Mutating a nanobody against an Actinoplanes esterase

The target is an esterase from Actinoplanes toevensis, and the sequence used may be just one domain of it. The binding site is a largely hydrophobic surface where helices and loops flank a stretch of beta strand. All structures and binding effects here are computed predictions, not laboratory measurements.

Target sequence: MVGWSDAGLDDLAFAARHPGAVDRVALVSTPIPDGDPAFDLSEMTAKALLLFGAKEPRTGSRHGTWWQRHLPNARLEMNPAGDHDLLTPMWTRVLSHLAPRCKR

Starting nanobody: QVQLVESGGGLVQPGGSLRLSCAASGFTFSDYDMYWVRQAPGKGPEWLSHMDPSGNSAKYTDSVKGRFTISRDNAKNTLYLQMNSLKPDDTAVYYCVALRFGYIIIAYWGQGTQVTVSS

Predicted starting complex, target first:
């Protein structure tokens, strides 16, 4: 059964309220919310990396496209071999996305 | 308010040692995976080391294995990096990073502390 707690939505609400502190988030096999979120998802303007596995039986491509459609600044990456443990093989990709944007 | 504050950086000669600290507040430190990341001039960030929330598992990138040791004290909400056998290539700003894994992942970053290794 795929589900998730209010804590995950609270983290996303925090990101929406603090764009200066949180400009990047990652969603990994994240289910569509069970009910209406307590905040407007369009307010979460941080760059979102959406990682979903094509072989994931519960939170596959339909869930990924739902998030992409509802978040204003999201990039969906479907892993054709990805299953329930998508984070382990994609670890470097996730960290690279979350790193600070600055350099010279 | 979430805050991570690094300290202990400075100027040191090659072969020397430094100990970095990262004081955390505003979140439940013992729930977070902790990382040290450095960024040298003109380079992208390099993820050096990781320690799990309990402090029982540590991982290192090849360039620092055997020279650097990550540790944490959950009672004091503090992360450490012991750096030995320092080389000029270790010159960088060093950042403390906190992550909590789940369906949604956010990284919190400190301001950084400068480490300069020069003869």
């Amino acid at each position: 059964m795929v589900g998730w707690s209010d804590a995950g939505l609270d983290d996303l609400a925090f990101a929406a309220r603090h764009p200066g502190a949180v400009d990047r988030v990652a969603l990994v096999s994240t289910p569509i919310p069970d009910g209406d979120p307590a905040f407007d998802l369009s307010e979460m303007t941080a760059k979102a990396l959406l990682l979903f596995g094509a072989k994931e039986p519960r939170t596959g491509s339909r869930h990924g496209t739902w998030w992409q459609r509802h978040l204003p600044n999201a990039r969906l990456e479907m892993n054709p071999a990805g299953d329930h443990d998508l984070l382990t093989p994609m670890w470097t990709r996730v960290l690279s996305h979350l790193a600070p944007r600055c350099k010279r | 308010q979430v805050q991570l504050v690094e300290s202990g950086g400075g100027l040191v000669q090659p072969g020397g040692s430094l100990r970095l600290s990262c004081a955390a507040s505003g979140f439940t430190f013992s729930d977070y995976d902790m990382y040290w990341v450095r960024q040298a001039p003109g380079k992208g960030p390099e993820w050096l080391s990781h320690m799990d929330p309990s402090g029982n598992s540590a991982k290192y990138t090849d360039s620092v294995k055997g020279r650097f040791t990550i540790s944490r004290d959950n009672a004091k909400n503090t992360l450490y990096l012991q750096m030995n056998s320092l080389k000029p290539d270790d010159t960088a700003v060093y950042y403390c990073v906190a992550l909590r894994f789940g369906y949604i992942i956010i990284a919190y970053w400190g301001q950084g502390t400068q480490v300069t290794v020069s003869s």

Residues are numbered sequentially along each chain, without an antibody numbering scheme. The nanobody reaches the site mainly through its CDR3 loop, which holds every mutated position except 35, in CDR1. Mutations are always in the binder. Each variant is built on and compared with the current lead, initially the starting nanobody.

Problem. Binder Tyr103 lies against target Trp4, Ser29, Thr30 and Pro31, with backbone hydrogen bonds to Val28 and Thr30. Binder Ile105 touches target Leu98 and pairs its backbone with Ala26. Summarise the predicted binding consequence of Tyr103 to Phe with Ile105 to Leu.

Solution. Essentially unaltered binding, so the lead stays. Phe103 touches target Gly3 and Trp4 and keeps the Thr30 bond but loses the Val28 bond. Leu105 keeps its backbone pairing and packs against target Ala26 and Val28. Gains and losses may cancel.

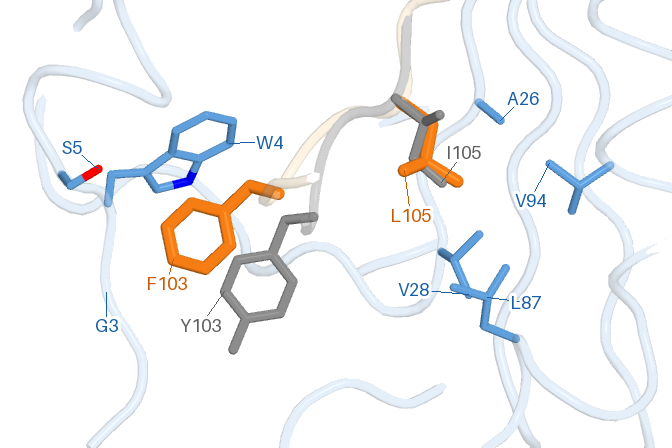
Tyr103 to Phe and Ile105 to Leu, with old side chains gray, new ones orange, and target residues including Trp4, Ala26 and Val28 blue. The close-ups each come from a single predicted structure, whose polar contacts are dashed; the text goes by what most predictions agree on, which may be fewer bonds.

Problem. Binder Leu99 only grazes target Trp91, Leu95 and Leu98. Is the Leu99 to Ile variant predicted to outperform the current lead at binding?

Solution. Yes, it outperforms, and becomes the lead. Ile99 merely brushes target Leu95, while binder Tyr108 gains contact with target Val22. The direct contacts do not explain the gain; perhaps beta-branched isoleucine steadies the base of CDR3.

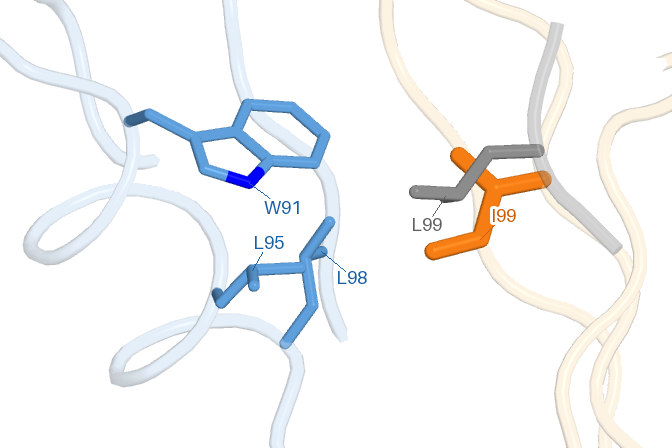
Leu99 to Ile beside target Trp91, Leu95 and Leu98.

Problem. Binder Tyr103 still rests on target Trp4 and the Ser29 to Pro31 stretch. How is predicted binding affected by Tyr103 to Arg?

Solution. Very negatively, and the mutation is dropped. The variant has no reliable modelled pose. A flexible, charged chain is probably a poor substitute for a flat ring against tryptophan and proline.

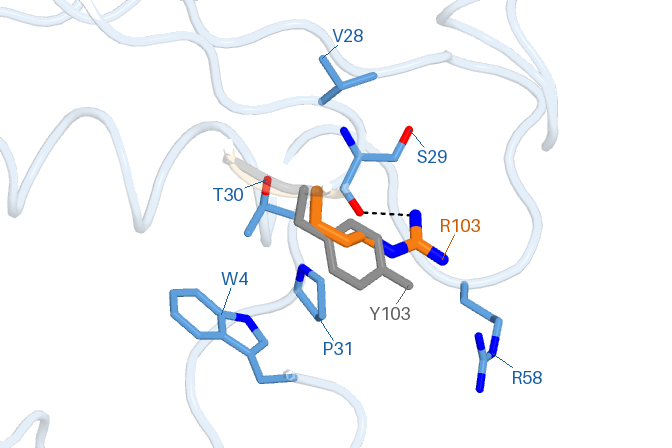
Tyr103 to Arg near target Trp4, Thr30 and Pro31.

Problem. Binder Ile105 pairs with the backbone of target Ala26, and binder Ile106 contacts target Asp11, Val22 and Val25. What is the predicted binding outcome of Ile105 to Ser with Ile106 to Thr?

Solution. A large reduction, so neither is kept. The binder cannot be placed with confidence. Smaller, polar side chains likely cover this greasy strand poorly, though their separate effects are unknown.

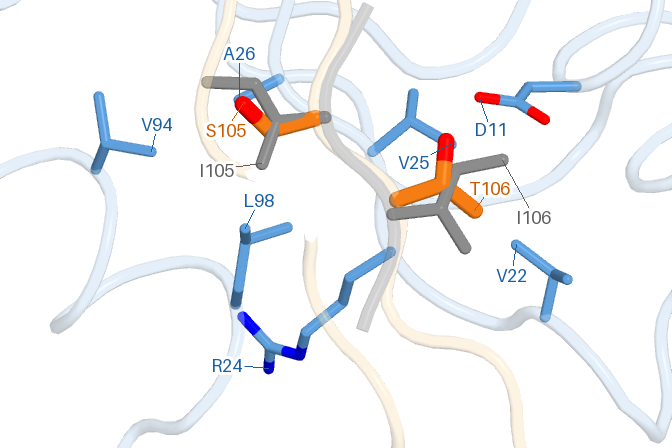
Ile105 to Ser and Ile106 to Thr near target Val22, Val25 and Ala26.

Problem. Binder Tyr35 skims target Trp91, and binder Ala107 sits against target Leu98. Does Tyr35 to Arg with Ala107 to Tyr strengthen or weaken the modelled complex?

Solution. It weakens it greatly, leaving no dependable pose, and the lead stands. A charge beside the hydrophobic helix, a bulky ring where a methyl group fitted, or both could be responsible.

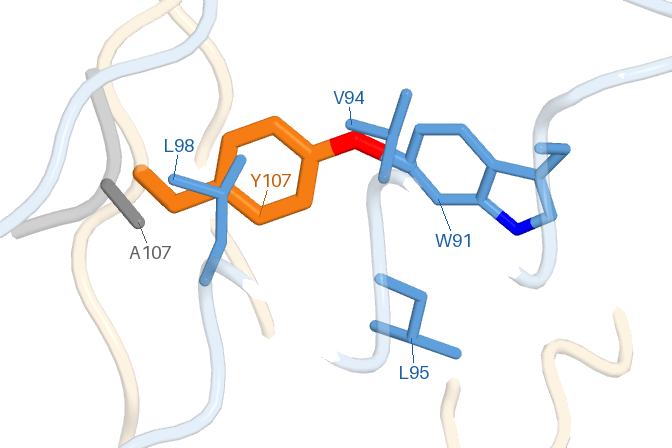
Ala107 to Tyr beside target Trp91, Leu95 and Leu98.

Problem. Binder Ile104 nestles among target Trp4, Gly8, Leu12, Leu27 and Thr30, next to the bond between binder Ile105 and target Ala26. Summarise the predicted binding consequence of Ile104 to Phe with Ile105 to Trp.

Solution. Sharply reduced binding, and the pair is discarded. No trustworthy pose emerges. Adjacent large rings may crowd the loop away from the target strand.

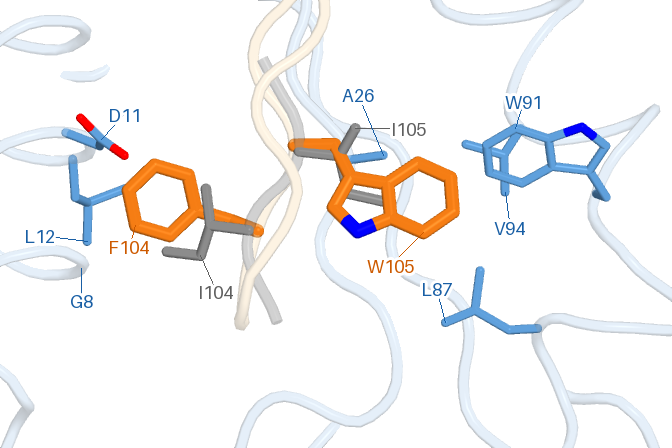
Ile104 to Phe and Ile105 to Trp near target Gly8, Leu12 and Ala26.

Problem. Binder Phe101 leans on target Leu87 and Trp91, and binder Ile106 on target Asp11, Val22 and Val25. Is Phe101 to Trp with Ile106 to Arg expected to outperform the current lead?

Solution. No, it underperforms and is set aside. Its pose is uncertain. Arginine could in principle pair with target Asp11, but would bring charge against the valines, and tryptophan may be too large.

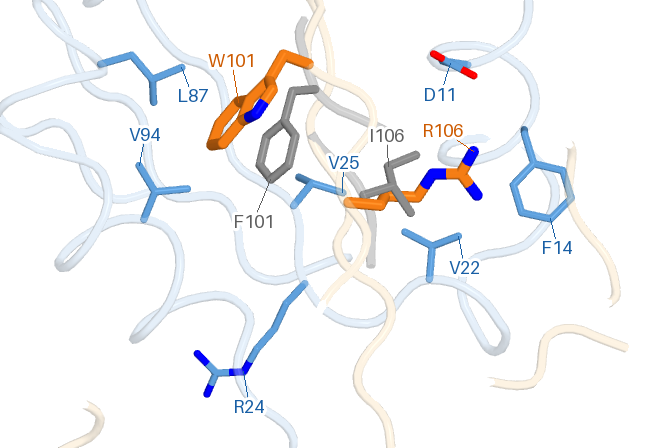
Phe101 to Trp and Ile106 to Arg near target Asp11, Val22 and Leu87.

Problem. Binder Tyr103 covers target Trp4 and Pro31, while binder Ile105 hydrogen bonds to target Ala26. How is predicted binding affected by Tyr103 to Ile with Ile105 to Phe?

Solution. Very negatively, so the lead is unchanged. The model finds no convincing placement. As with Arg103, losing the ring may matter, but added bulk at 105 is another candidate.

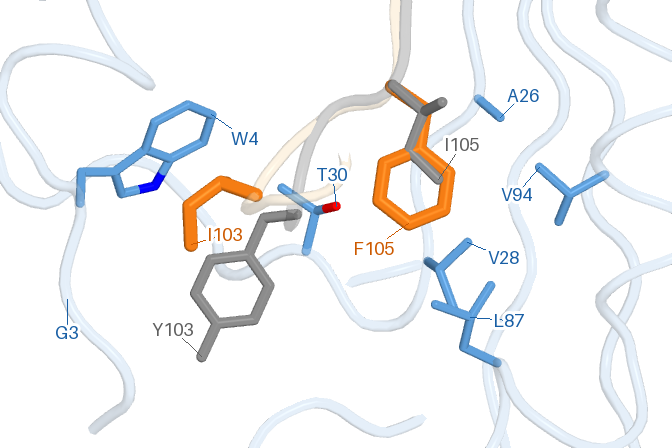
Tyr103 to Ile and Ile105 to Phe near target Trp4, Ala26 and Val28.

Problem. Binder Arg100 forms a salt bridge with target Asp11. What is the predicted binding outcome of Arg100 to Asn?

Solution. A reduction, and arginine stays. The new pose is unreliable, but asparagine is short and neutral, so loss of the charge pair is the likely cause.

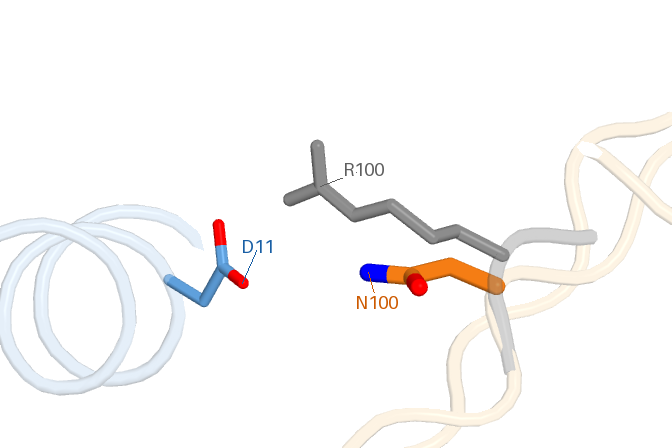
Arg100 to Asn beside target Asp11.

Problem. The steady contact of binder Ile105 is its backbone bond to target Ala26. Does Ile105 to Leu, on its own, strengthen or weaken the modelled complex?

Solution. It weakens it, and isoleucine stays. Leu105 keeps the bond and adds packing against target Ala26 and Val28, so contacts do not account for the loss. Isoleucine's preference for strand geometry may matter, with Phe103 possibly offsetting the cost in the first variant.

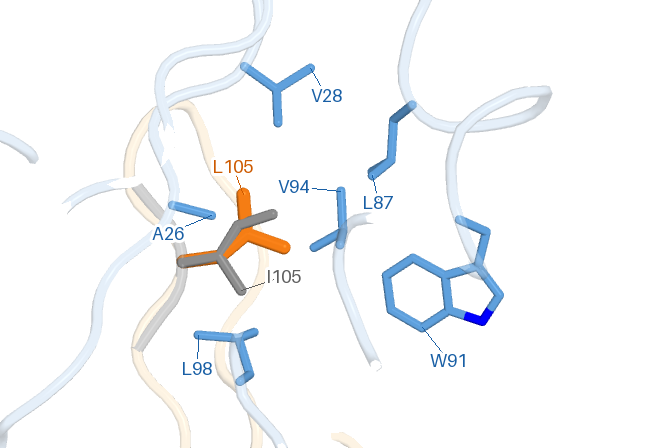
Ile105 to Leu near target Ala26, Val28 and Leu87.

Problem. Binder Ile99 lightly touches target Leu95, and binder Ala107 meets target Leu98. Summarise the predicted binding consequence of Ile99 to Leu with Ala107 to Gly.

Solution. Reduced binding, so neither is adopted. Leu99 only grazes target Leu98, Gly107 holds no lasting contact, and binder Tyr103 loses its bond to target Val28. Undoing the earlier gain at 99 may be enough to explain this, though glycine could also loosen the loop.

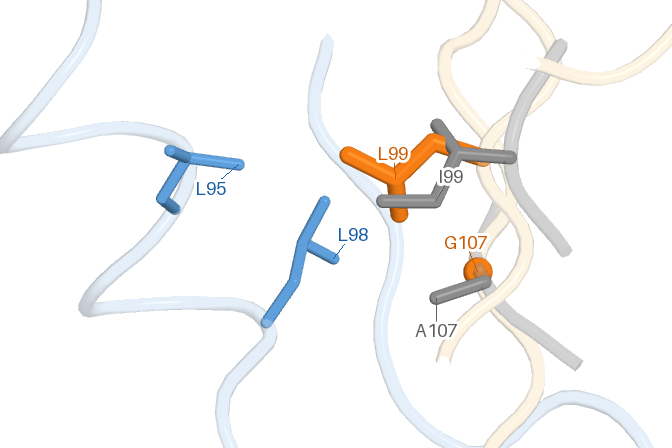
Ile99 to Leu and Ala107 to Gly beside target Leu95 and Leu98.

Problem. Binder Ile104 contacts target Trp4, Gly8, Leu12, Leu27 and Thr30, and binder Ile106 contacts target Asp11, Val22 and Val25. Is Ile104 to Leu with Ile106 to Phe predicted to outperform the current lead?

Solution. Yes, by a wide margin, and it becomes the lead. Leu104 settles against target Asp11, Leu12, Val25 and Leu27, and Phe106 against Asp11 and Val22. Binder Ile105 now reaches target Leu87, while binder Tyr103 trades its bond with target Val28 for one with Gly3. The pair probably fills the hydrophobic space between helix and strand better, but neither mutation can be credited alone.

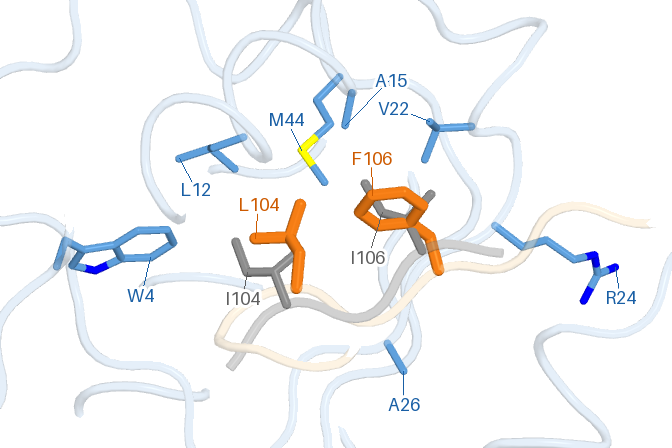
Ile104 to Leu and Ile106 to Phe near target Leu12, Val22 and Met44.

Problem. Binder Ile99 brushes target Leu95 and Leu98, and binder Phe101 rests on target Leu87 and Trp91. How is predicted binding affected by Ile99 to Leu with Phe101 to Pro?

Solution. Very negatively, and both are rejected. Leu99 makes the same faint contacts, while Pro101 has no stable hold on the target. Lost helix packing and proline's constrained backbone plausibly add to the cost of reverting 99.

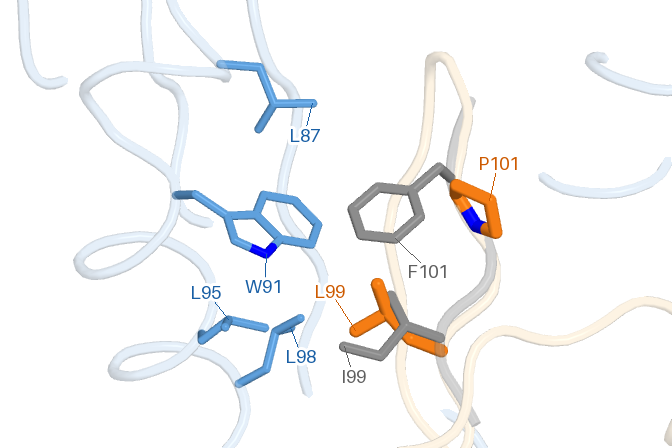
Ile99 to Leu and Phe101 to Pro near target Leu87, Trp91 and Leu95.

Problem. Binder Leu104 sits among target Asp11, Leu12, Val25 and Leu27, and binder Phe106 against target Asp11 and Val22. What is the predicted binding outcome of Leu104 to Tyr with Phe106 to Ala?

Solution. A large reduction, with no credible pose, so the lead holds. Tyrosine may overfill one space while alanine leaves the other empty.

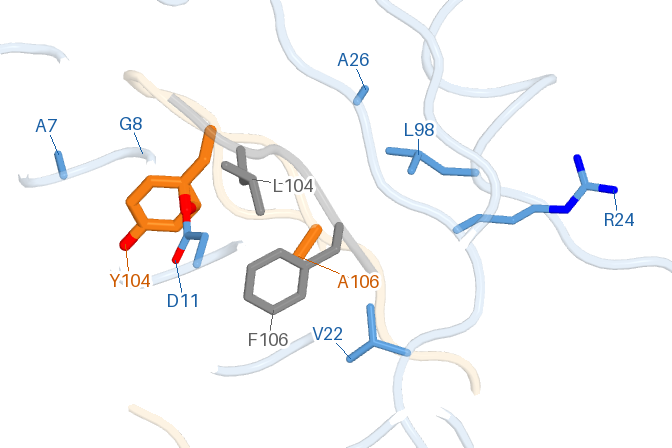
Leu104 to Tyr and Phe106 to Ala near target Gly8, Asp11 and Val22.

Problem. Binder Phe101 touches target Leu87 and Trp91. Binder Tyr103 lies on target Gly3, Trp4, Thr30 and Pro31, hydrogen bonding to Gly3 and Thr30. Does Phe101 to Leu with Tyr103 to Phe strengthen or weaken the modelled complex?

Solution. It strengthens it, giving a new lead. Leu101 keeps target Trp91, which binder Ile99 now also packs against. Phe103 retains the ring contacts and the Thr30 bond but loses the Gly3 bond. The hydroxyl thus seems dispensable, although either mutation could supply the gain.

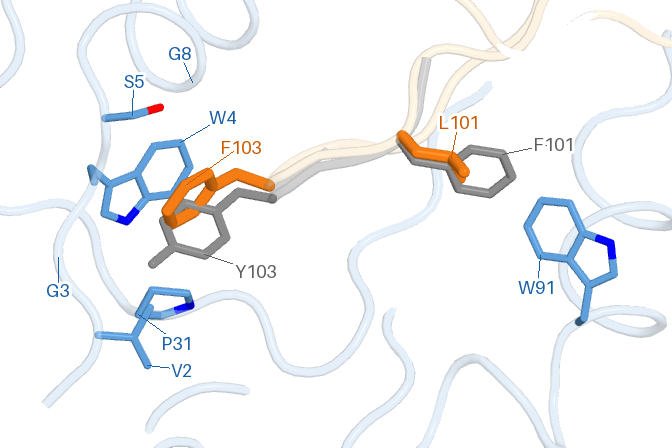
Phe101 to Leu and Tyr103 to Phe near target Trp4, Pro31 and Trp91.

Problem. Binder Tyr35 contacts target Trp91, and binder Phe106 contacts target Asp11 and Val22. Summarise the predicted binding consequence of Tyr35 to Phe with Phe106 to Thr.

Solution. Greatly reduced binding, and neither is retained. Phe35 still meets target Trp91, but Thr106 touches only target Val25, and binder Arg100 stops packing against target Asp11. Shrinking 106 is the likelier cause, though it is not isolated.

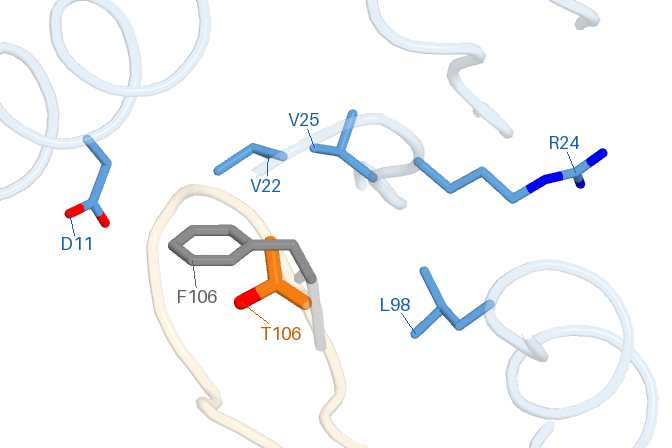
Phe106 to Thr near target Asp11, Val22 and Val25.

Problem. Binder Phe103 covers target Gly3, Trp4, Thr30 and Pro31, and binder Leu104 reaches target Asp11, Leu12, Leu27 and Met44. Is Phe103 to Tyr with Leu104 to Val expected to outperform the current lead?

Solution. No, it underperforms badly and is dropped. Tyr103 loses target Gly3, Val104 exchanges target Met44 for Val25, and binder Arg100 and Ile105 lose packing against target Asp11 and Ala26, respectively. Since earlier leads carry Tyr103, valine's shorter reach is the stronger suspect.

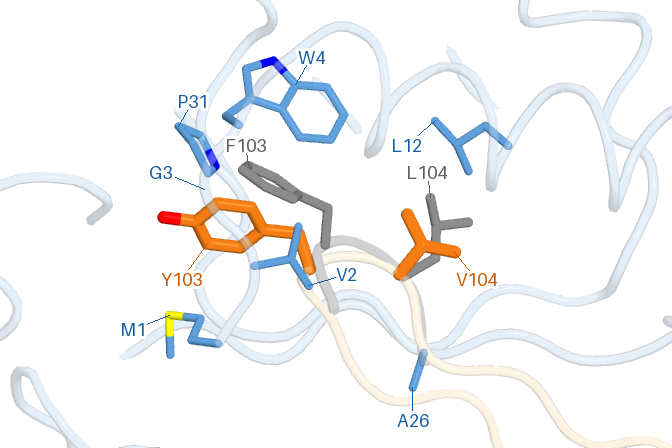
Phe103 to Tyr and Leu104 to Val near target Trp4, Leu12 and Pro31.

The best design overall carries Leu99 to Ile, Phe101 to Leu, Tyr103 to Phe, Ile104 to Leu and Ile106 to Phe. It is predicted to bind far better than the starting nanobody, with a confidently modelled interface.

Final nanobody: QVQLVESGGGLVQPGGSLRLSCAASGFTFSDYDMYWVRQAPGKGPEWLSHMDPSGNSAKYTDSVKGRFTISRDNAKNTLYLQMNSLKPDDTAVYYCVAIRLGFLIFAYWGQGTQVTVSS

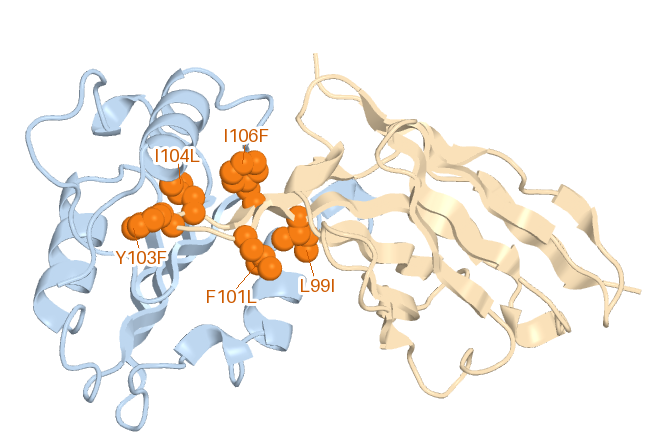
The whole final complex, with the target pale blue, the binder pale orange and side chains that differ from the start as orange spheres.

For this target, the predictions favor a hydrophobic CDR3 laid along the strand, with carefully sized side chains. Binder 103 suits an aromatic ring over target Trp4 and Pro31. Leucine at 104 and phenylalanine at 106 together cover target Leu12, Leu27 and Val22. Isoleucine at 105 pairs with the backbone of target Ala26, and arginine at 100 supplies the salt bridge to target Asp11. Against the target helix bearing Trp91 and Leu98, the favored binder residues are Ile99, Leu101 and a small Ala107, supported by Tyr35 and the framework tryptophans.

The predictions argue against arginine at 103, asparagine at 100 and leucine at 105, each tested alone. With less certainty, because they come from paired mutations, they also disfavor rings at 104, 105 or 107, valine at 104, small or polar residues at 105 and 106, arginine at 35, proline or tryptophan at 101, and glycine at 107.